A phenylalanine on one of the target's helices lies beneath several strand side chains of the starting binder, with a tyrosine one turn away. The target is a DUF1642 domain-containing protein from Lentisphaerota, possibly a single domain of it, and the design is a 66-residue minibinder. Every structure and every effect on binding described here is computed rather than measured.

Target sequence: MLKFNEIQEAYDYVAFCNPGEAAAYVGKEQGRVVLIPSEMAADDQEIQAAYREIEEGEWLQIPDKYDLGLGKELVFRFAAGRLSGPEQDKVERIFSHRGAYGNWKDFLCERGLLQEWYDFSEQAEVEALKDWLDFNQVTYEDENGNVVTPSPKEW

Starting binder: MKKVPAFLDENGKIYAEYDGKRYYPKDDDGPIRVLKFKGKVIAKVYDEDGNVIQFVKSATLEELKQ

Here is the predicted structure of the unmutated complex.
């Protein structure tokens, strides 16, 4: 049985790496999560073994944060629900410069919103990955041990 | 291996600490990034130019404190 926690762990690993440095796959029929690890984290044998496992059969690549809209789009989604118009303009200016996320964290800390942002981000990640699994008709065990079956497809 | 100041918060979430700030796994803006993966810690330490100068591919929290 595919476990959501393993899928999320693989997603987090790939997100931790630089773009293109790692990848992760879900085998719906195989019941497996396969990580193609970073060259910095694994030797050639580990990397080649991972590629061989996904070489045959059907494998779904786990989307990255940009595919899921969990980059700066998520920042503006959080801001739209919680900040004034002028504050949203300031957030837009923050994200037009280098060091945006550091300045964003300072901005949130000044307003007592930093923990709420972390909780929002975590919830958004979980929801996005579960939506992706449902869209691809994947059955999995959620973080509480409940089996989740996909929604029926519309004809 | 250079000491990497990694900790668990009150909810068991891993973070790195640098200059009085916490850097959680999704925080890519700090000089130290940490991730908990398969019960172990992965860590990256960056220089001021953004180059990785240390990579820990698998360690316990105790090993990182050395």
């Amino acid at each position: 049985m595919l476990k959501f926690n393993e899928i999320q762990e693989a997603y987090d690993y790939v997100a931790f790496c630089n773009p293109g440095e790692a990848a992760a796959y879900v085998g719906k029929e195989q019941g497996r999560v396969v990580l193609i690890p970073s060259e910095m984290a694994a030797d050639d044998q580990e990397i080649q073994a991972a590629y061989r496992e996904i070489e045959e059969g059907e494998w779904l690549q786990i989307p990255d944060k940009y595919d899921l809209g969990l980059g700066k789009e998520l920042v503006f989604r959080f801001a739209a629900g919680r900040l004034s118009g002028p504050e949203q303009d300031k957030v837009e200016r923050i994200f037009s410069h280098r060091g945006a996320y550091g300045n964003w964290k300072d901005f949130l800390c000044e307003r007592g919103l930093l923990q709420e942002w972390y909780d929002f981000s975590e919830q958004a990640e979980v929801e996005a990955l579960k939506d992706w699994l449902d869209f691809n008709q994947v059955t999995y065990e959620d973080e509480n041990g409940n089996v989740v079956t996909p929604s029926p497809k519309e004809w | 291996m250079k000491k990497v100041p990694a900790f668990l918060d009150e909810n068991g979430k891993i973070y790195a600490e640098y200059d009085g700030k916490r850097y959680y796994p999704k925080d890519d803006d700090g000089p130290i990034r940490v991730l908990k993966f398969k019960g172990k810690v992965i860590a990256k330490v960056y220089d001021e130019d953004g180059n990785v100068i240390q990579f820990v591919k698998s360690a316990t929290l105790e090993e990182l404190k050395q």

At the outset, binder strands 4 and 5 cover the helix bearing that phenylalanine, target F16, along with target Y13. The binder loop from Y24 to D29 reaches a neighbouring area, where target Y101 and Y118 lie among the basic K65 and K105 and the acidic E122 and E125. Each variant carries one binder mutation and is compared with the reference, the best design up to that point.

The K44R mutation, on strand 5, increases the binder's predicted affinity for the target. The lysine lies against target F16, hydrogen bonds to its backbone and forms a salt bridge with target E21. Arginine gives up the backbone bond but keeps the rest, while also touching target C17 and hydrogen bonding to target S38. Its broad guanidinium group probably serves the acid and the hydroxyl together. Elsewhere, binder K13 gains a salt bridge to target D119 and binder K21 loses one to target D106. This variant becomes the reference.

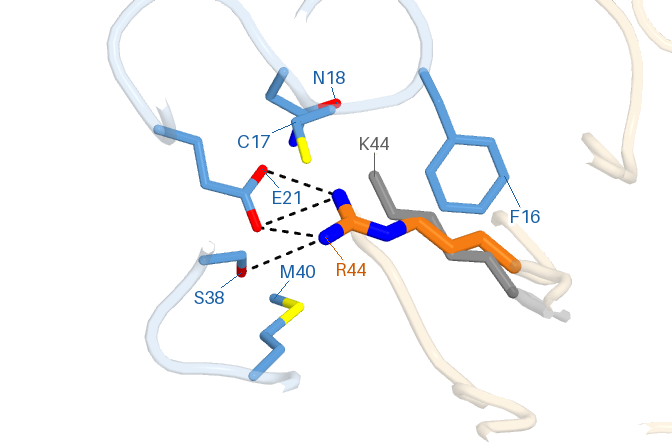
K44R with target F16, C17, N18, E21, S38 and M40, showing the old side chain in gray, the new one in orange and target residues in blue. Dashes in these pictures mark polar contacts in a single prediction; the text goes by what most predictions agree on, which may be fewer bonds.

Grafting K57R onto strand 6 of the reference greatly loosens its modelled grip. Although K57 touches target A41 in the starting design, it has no lasting partner in the reference, and the arginine finds none. Binder D27 and R44 lose some packing, against target K105 and C17 respectively, but the contacts do not explain so large a drop.

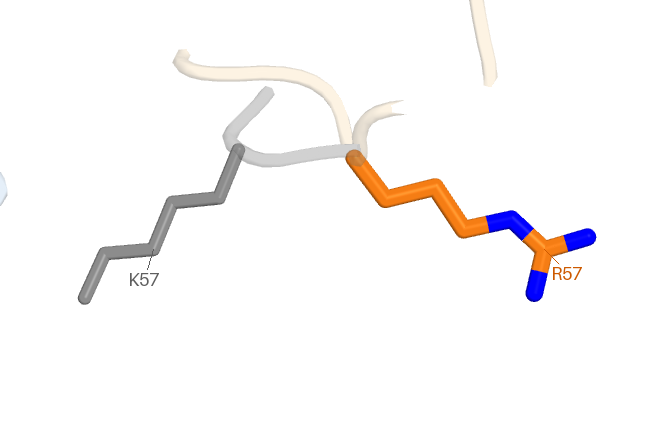
K57R, with the old binder laid onto the new pose and no target residue near enough to draw.

Judged against the reference, Y23G on strand 3 confers diminished predicted binding. The tyrosine only grazes target K105, and glycine has no persistent contact. Next door, binder R22 loses its backbone hydrogen bond to target K105, and binder K26 comes off target Y118. The ring may matter mainly as support for the strand and the loop after it.

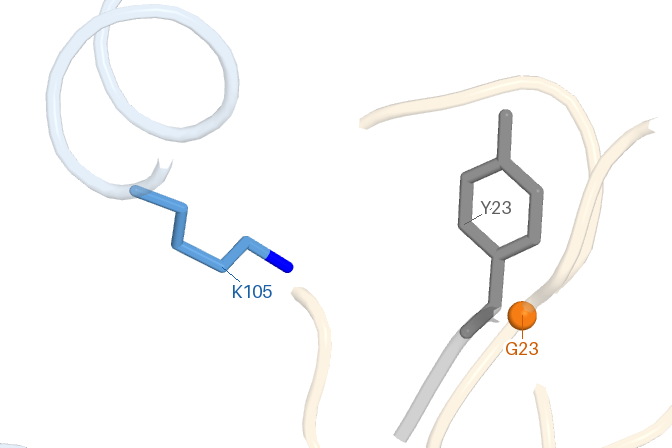
Y23G beside target K105.

With I42G in place on strand 5, the binder is expected to bind far worse. Isoleucine rests against target Y13 and F16, whereas the glycine variant cannot be placed reliably, so its contacts are unknown. Removing the side chain presumably leaves a gap over the rings, and glycine also tends to destabilize strands.

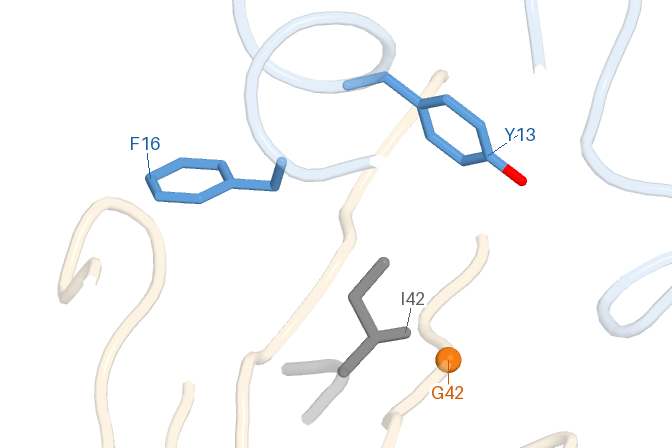
I42G facing target Y13 and F16.

At the same position, I42Q sharply decreases the computed affinity. Glutamine still meets target F16 but not Y13, and binder K26 and D27 lose packing against target Y118 and K105 respectively. A flexible side chain ending in an amide seems a poor substitute for branched hydrocarbon on this aromatic surface.

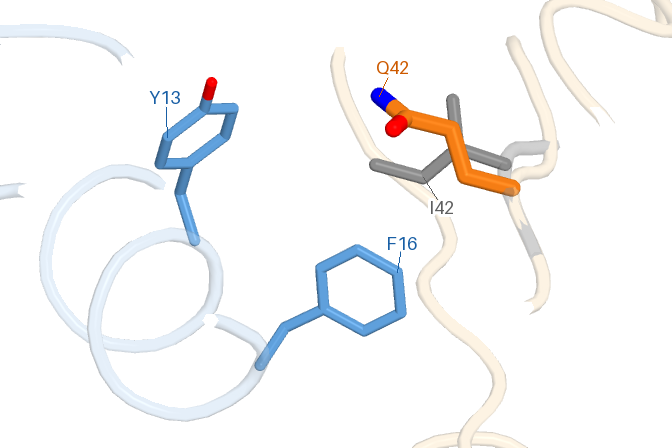
I42Q with target Y13 and F16.

Introducing K26E into the loop after strand 3 is predicted to loosen the binder's hold severely. The lysine runs along target Y118, S121 and E122 and forms salt bridges with E122 and E125. No trustworthy pose emerges for the variant, but the likely cause is a negative charge brought up against those glutamates.

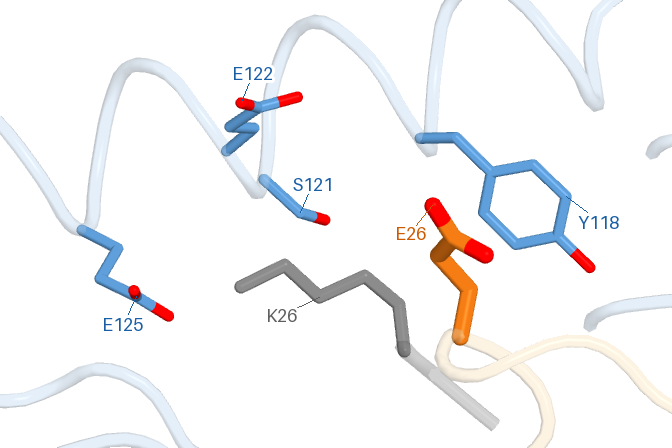
K26E among target Y118, S121, E122 and E125.

Relative to the reference, I42T confers weaker modelled binding. Threonine keeps the contact with target F16 and loses the one with Y13. It shares isoleucine's strand-friendly branching, which may be why it costs less than glycine or glutamine, but it is smaller and more polar than the residue it replaces.

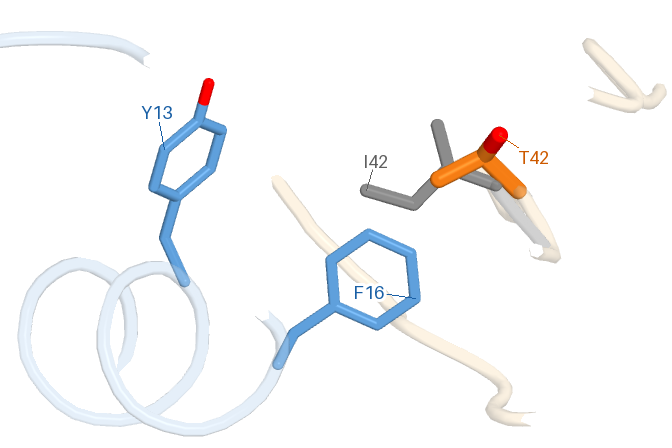
I42T next to target Y13 and F16.

Carrying I42K, the binder is predicted to bind worse. Lysine leaves target Y13 and merely brushes F16, while nearby binder R44 loses its contacts with target C17 and S38. The contacts do not show why lysine costs less than glutamine. All these replacements fall short of isoleucine, which suggests a need for nonpolar bulk here, and I42 stays.

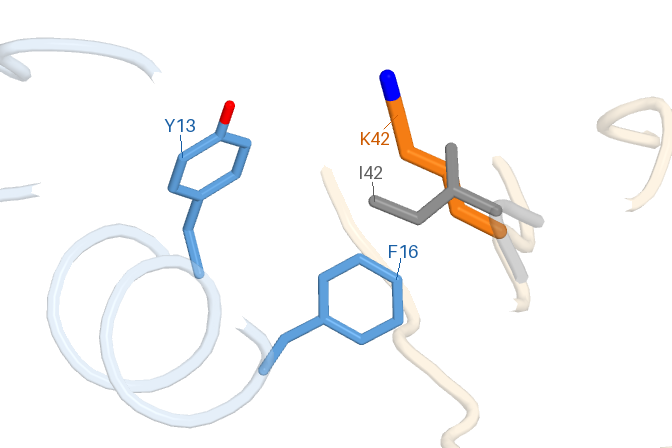
I42K alongside target Y13 and F16.

On strand 4, the F37Y mutation greatly decreases predicted affinity. Both rings lie against target E9, Y13 and L35, so the direct partners are unchanged. However, the backbone hydrogen bond from binder K38 to target E9 disappears, as do the contacts of binder R44 with target C17 and binder Y46 with target N18. The added hydroxyl may be hard to accommodate and may nudge the sheet out of position.

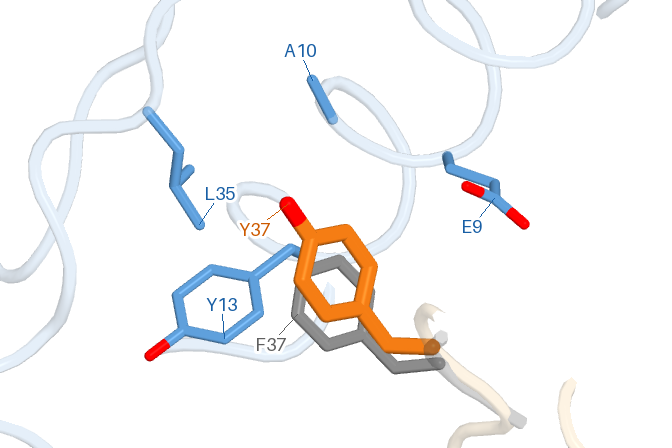
F37Y with target E9, A10, Y13 and L35.

Placing R44W on the reference loosens its computed grip by a large margin. The variant has no dependable pose in which to read contacts. Tryptophan cannot reproduce arginine's salt bridge to target E21, and its rigid ring may fit poorly between target F16 and S38. Lysine and arginine both offer the positive charge and flexibility that it lacks.

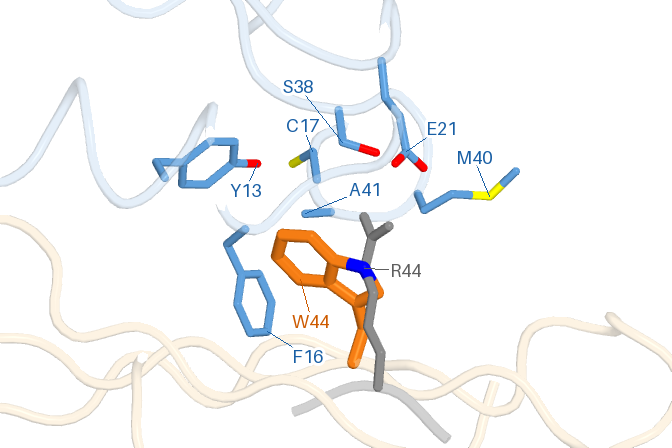
R44W amid target Y13, F16, C17, E21, S38, M40 and A41.

Compared with the reference, Y23H confers much poorer predicted binding. Its placement on the target is uncertain, and losing tyrosine's slight contact with target K105 hardly accounts for the result. Together with Y23G, it hints at a structural role that a smaller, more polar ring cannot fill, though why histidine does worse than glycine is unclear.

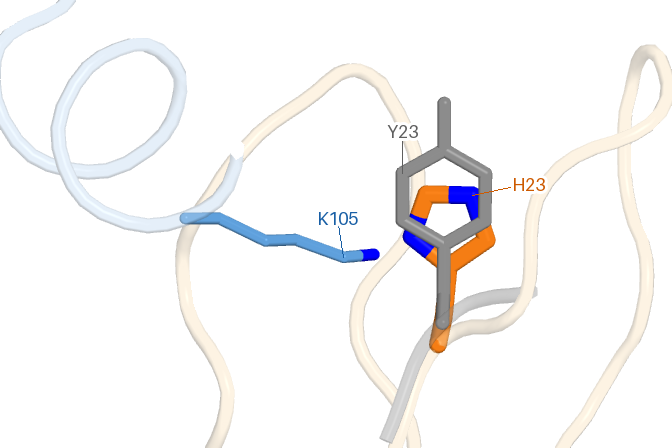
Y23H near target K105, with the variant laid onto the earlier design's pose.

With the loop mutation D28Y, the binder is expected to bind less well. Aspartate forms a salt bridge with target K65 and sits against target Y101. Tyrosine abandons both for target A15 and F16, and binder R22 loses its backbone bond to target K105. The new nonpolar contacts apparently do not repay the loss of the charge pair.

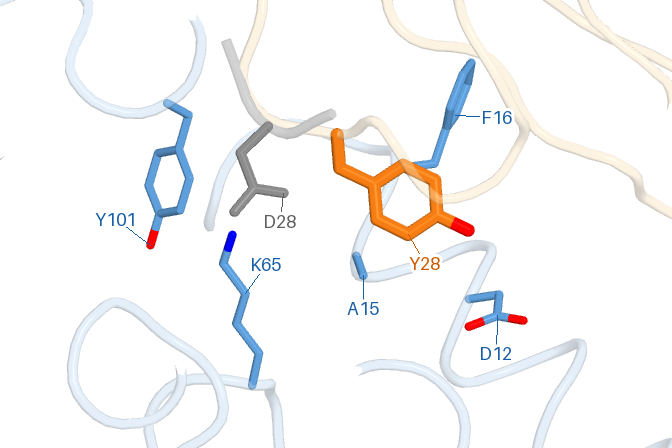
D28Y with target D12, A15, F16, K65 and Y101.

The K13R mutation, on strand 2, increases the modelled affinity. Lysine touches target Q115 and pairs with target D119. Arginine keeps that salt bridge, adds one to target E122, hydrogen bonds to Q115 and lies against target Y118. Binder K26 gives up its own salt bridge to E122, so that acid effectively changes partners. A guanidinium group seems well suited to spanning this acidic stretch of helix. K13R/K44R is now the reference.

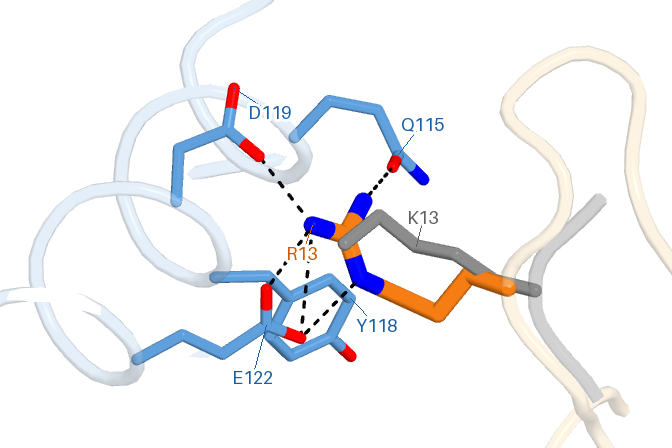
K13R with target Q115, Y118, D119 and E122.

Adding D28E to this reference improves its predicted grip. Like aspartate, glutamate pairs with target K65 and rests against target Y101. The only other change is that binder R33 loses a hydrogen bond to the backbone of target F16, so the contacts do not explain the gain. The extra methylene may let the carboxylate reach the lysine with less strain. The mutation is kept, making K13R/D28E/K44R the reference.

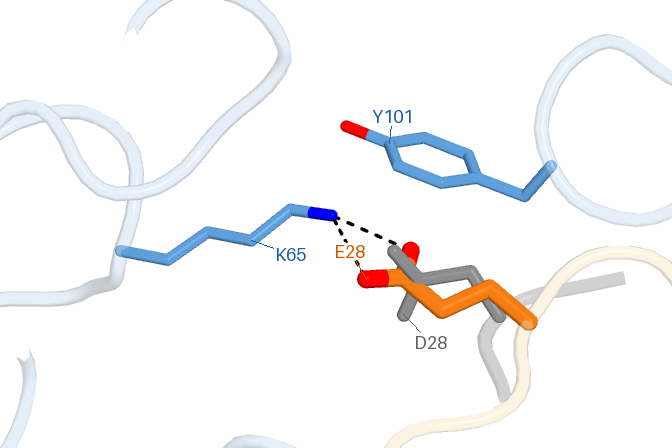
D28E beside target K65 and Y101.

Judged against that design, A43V on strand 5 confers essentially no change in computed binding. Alanine and valine each make only glancing contact with target F16. Since side chains alternate along a strand, this one probably points away from the face that binder I42 and R44 present. The reference keeps its alanine.

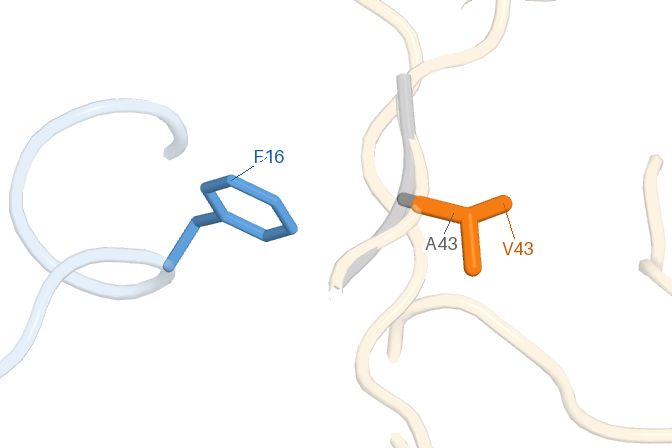
A43V near target F16.

With E28M in the loop, the binder is expected to bind worse. Methionine still lies against target K65 and Y101 but cannot form the salt bridge, and a new hydrogen bond from binder D29 to the backbone of target G102 does not make up the difference. As with tyrosine at this position, the missing negative charge is the likely reason.

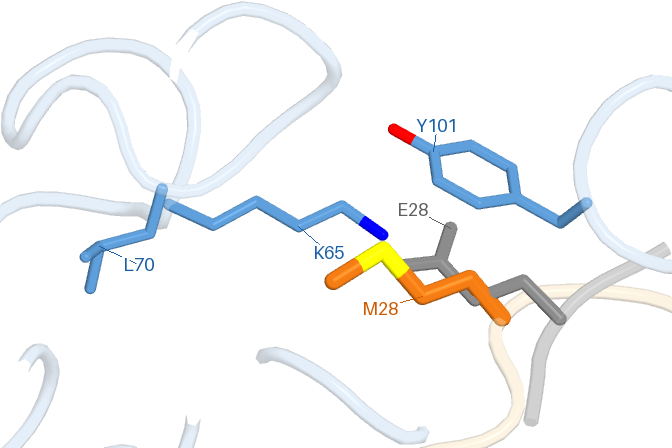
E28M with target K65, L70 and Y101.

The R13W mutation decreases the binder's predicted affinity. Tryptophan covers target Y118 and E122, but arginine's hydrogen bond to target Q115 and its salt bridges to D119 and E122 are gone. Binder K26 regains its pairing with E122, yet the variant still falls behind. This suggests that position 13 contributes through charge and hydrogen bonding more than through bulk.

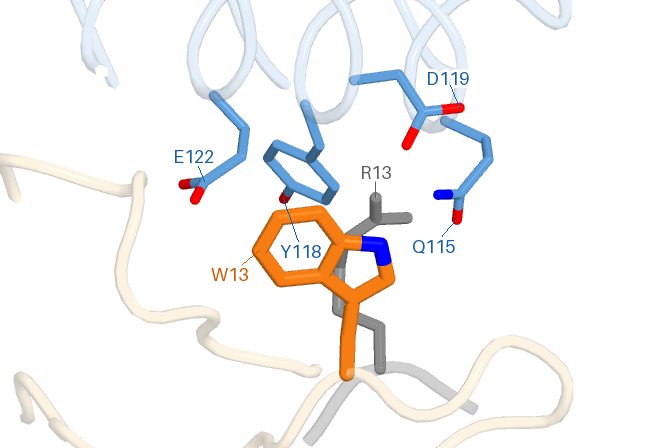
R13W against target Q115, Y118, D119 and E122.

Grafting D29I onto the reference loop loosens its modelled grip. Aspartate nestles against target G99 and Y101 and hydrogen bonds to the backbone of Y101. Isoleucine makes only faint contact with target Y101 and G102. This glycine-rich turn probably favors a short side chain that can accept a hydrogen bond from the main chain, so D29 is retained.

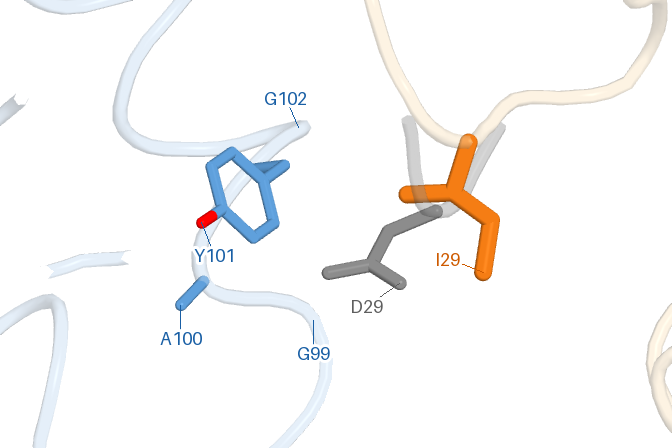
D29I beside target G99, A100, Y101 and G102.

The best design overall is K13R/D28E/K44R. It is predicted to bind far better than the starting design, and its interface is modelled with confidence.

Final binder: MKKVPAFLDENGRIYAEYDGKRYYPKDEDGPIRVLKFKGKVIARVYDEDGNVIQFVKSATLEELKQ

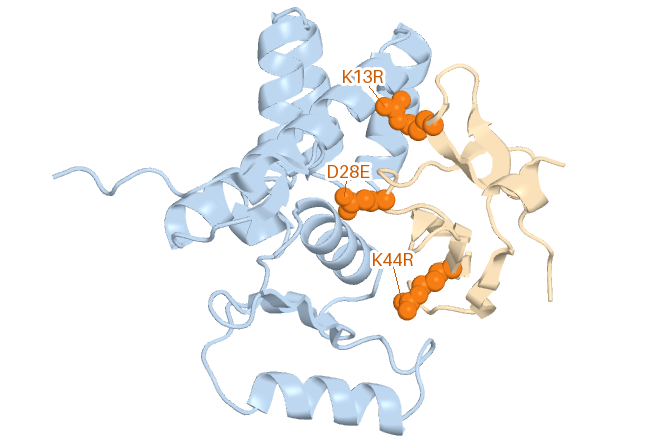
The whole final complex, with the target in pale blue, the binder in pale orange and the side chains that differ from the start as orange spheres.

On this target, the predictions favor a nonpolar patch over the aromatic helix, with matched charges around it. Binder L35, F37 and I42 together cover target Y13 and F16, with I42 resting on F16 in the final model. Position 42 does best with isoleucine rather than a small, polar or charged residue, and position 37 with phenylalanine rather than tyrosine. At the edge of that patch, arginine at binder position 44 is favored for joining target F16, E21 and S38.

The target helix running through Y118 calls for positive partners, with binder R13 facing D119 and E122 and binder K26 facing E125. The adjoining area calls for acids: binder D27 at target K105, binder E28 at target K65 and binder D29 at the backbone of target Y101. Of these, D27 rests on its modelled contacts alone, as does binder L35, since neither is varied.

The predictions disfavor reversing the charge at binder position 26 and trading the charged residues at 13, 28, 29 or 44 for hydrophobic ones. They also favor keeping binder Y23 and K57 despite their scant contact with the target, while position 43 accepts alanine or valine. Each improvement keeps an existing charge and lengthens the side chain carrying it, but K57R shows that such a swap can be costly, and it is favored only where an oppositely charged target residue is already in reach.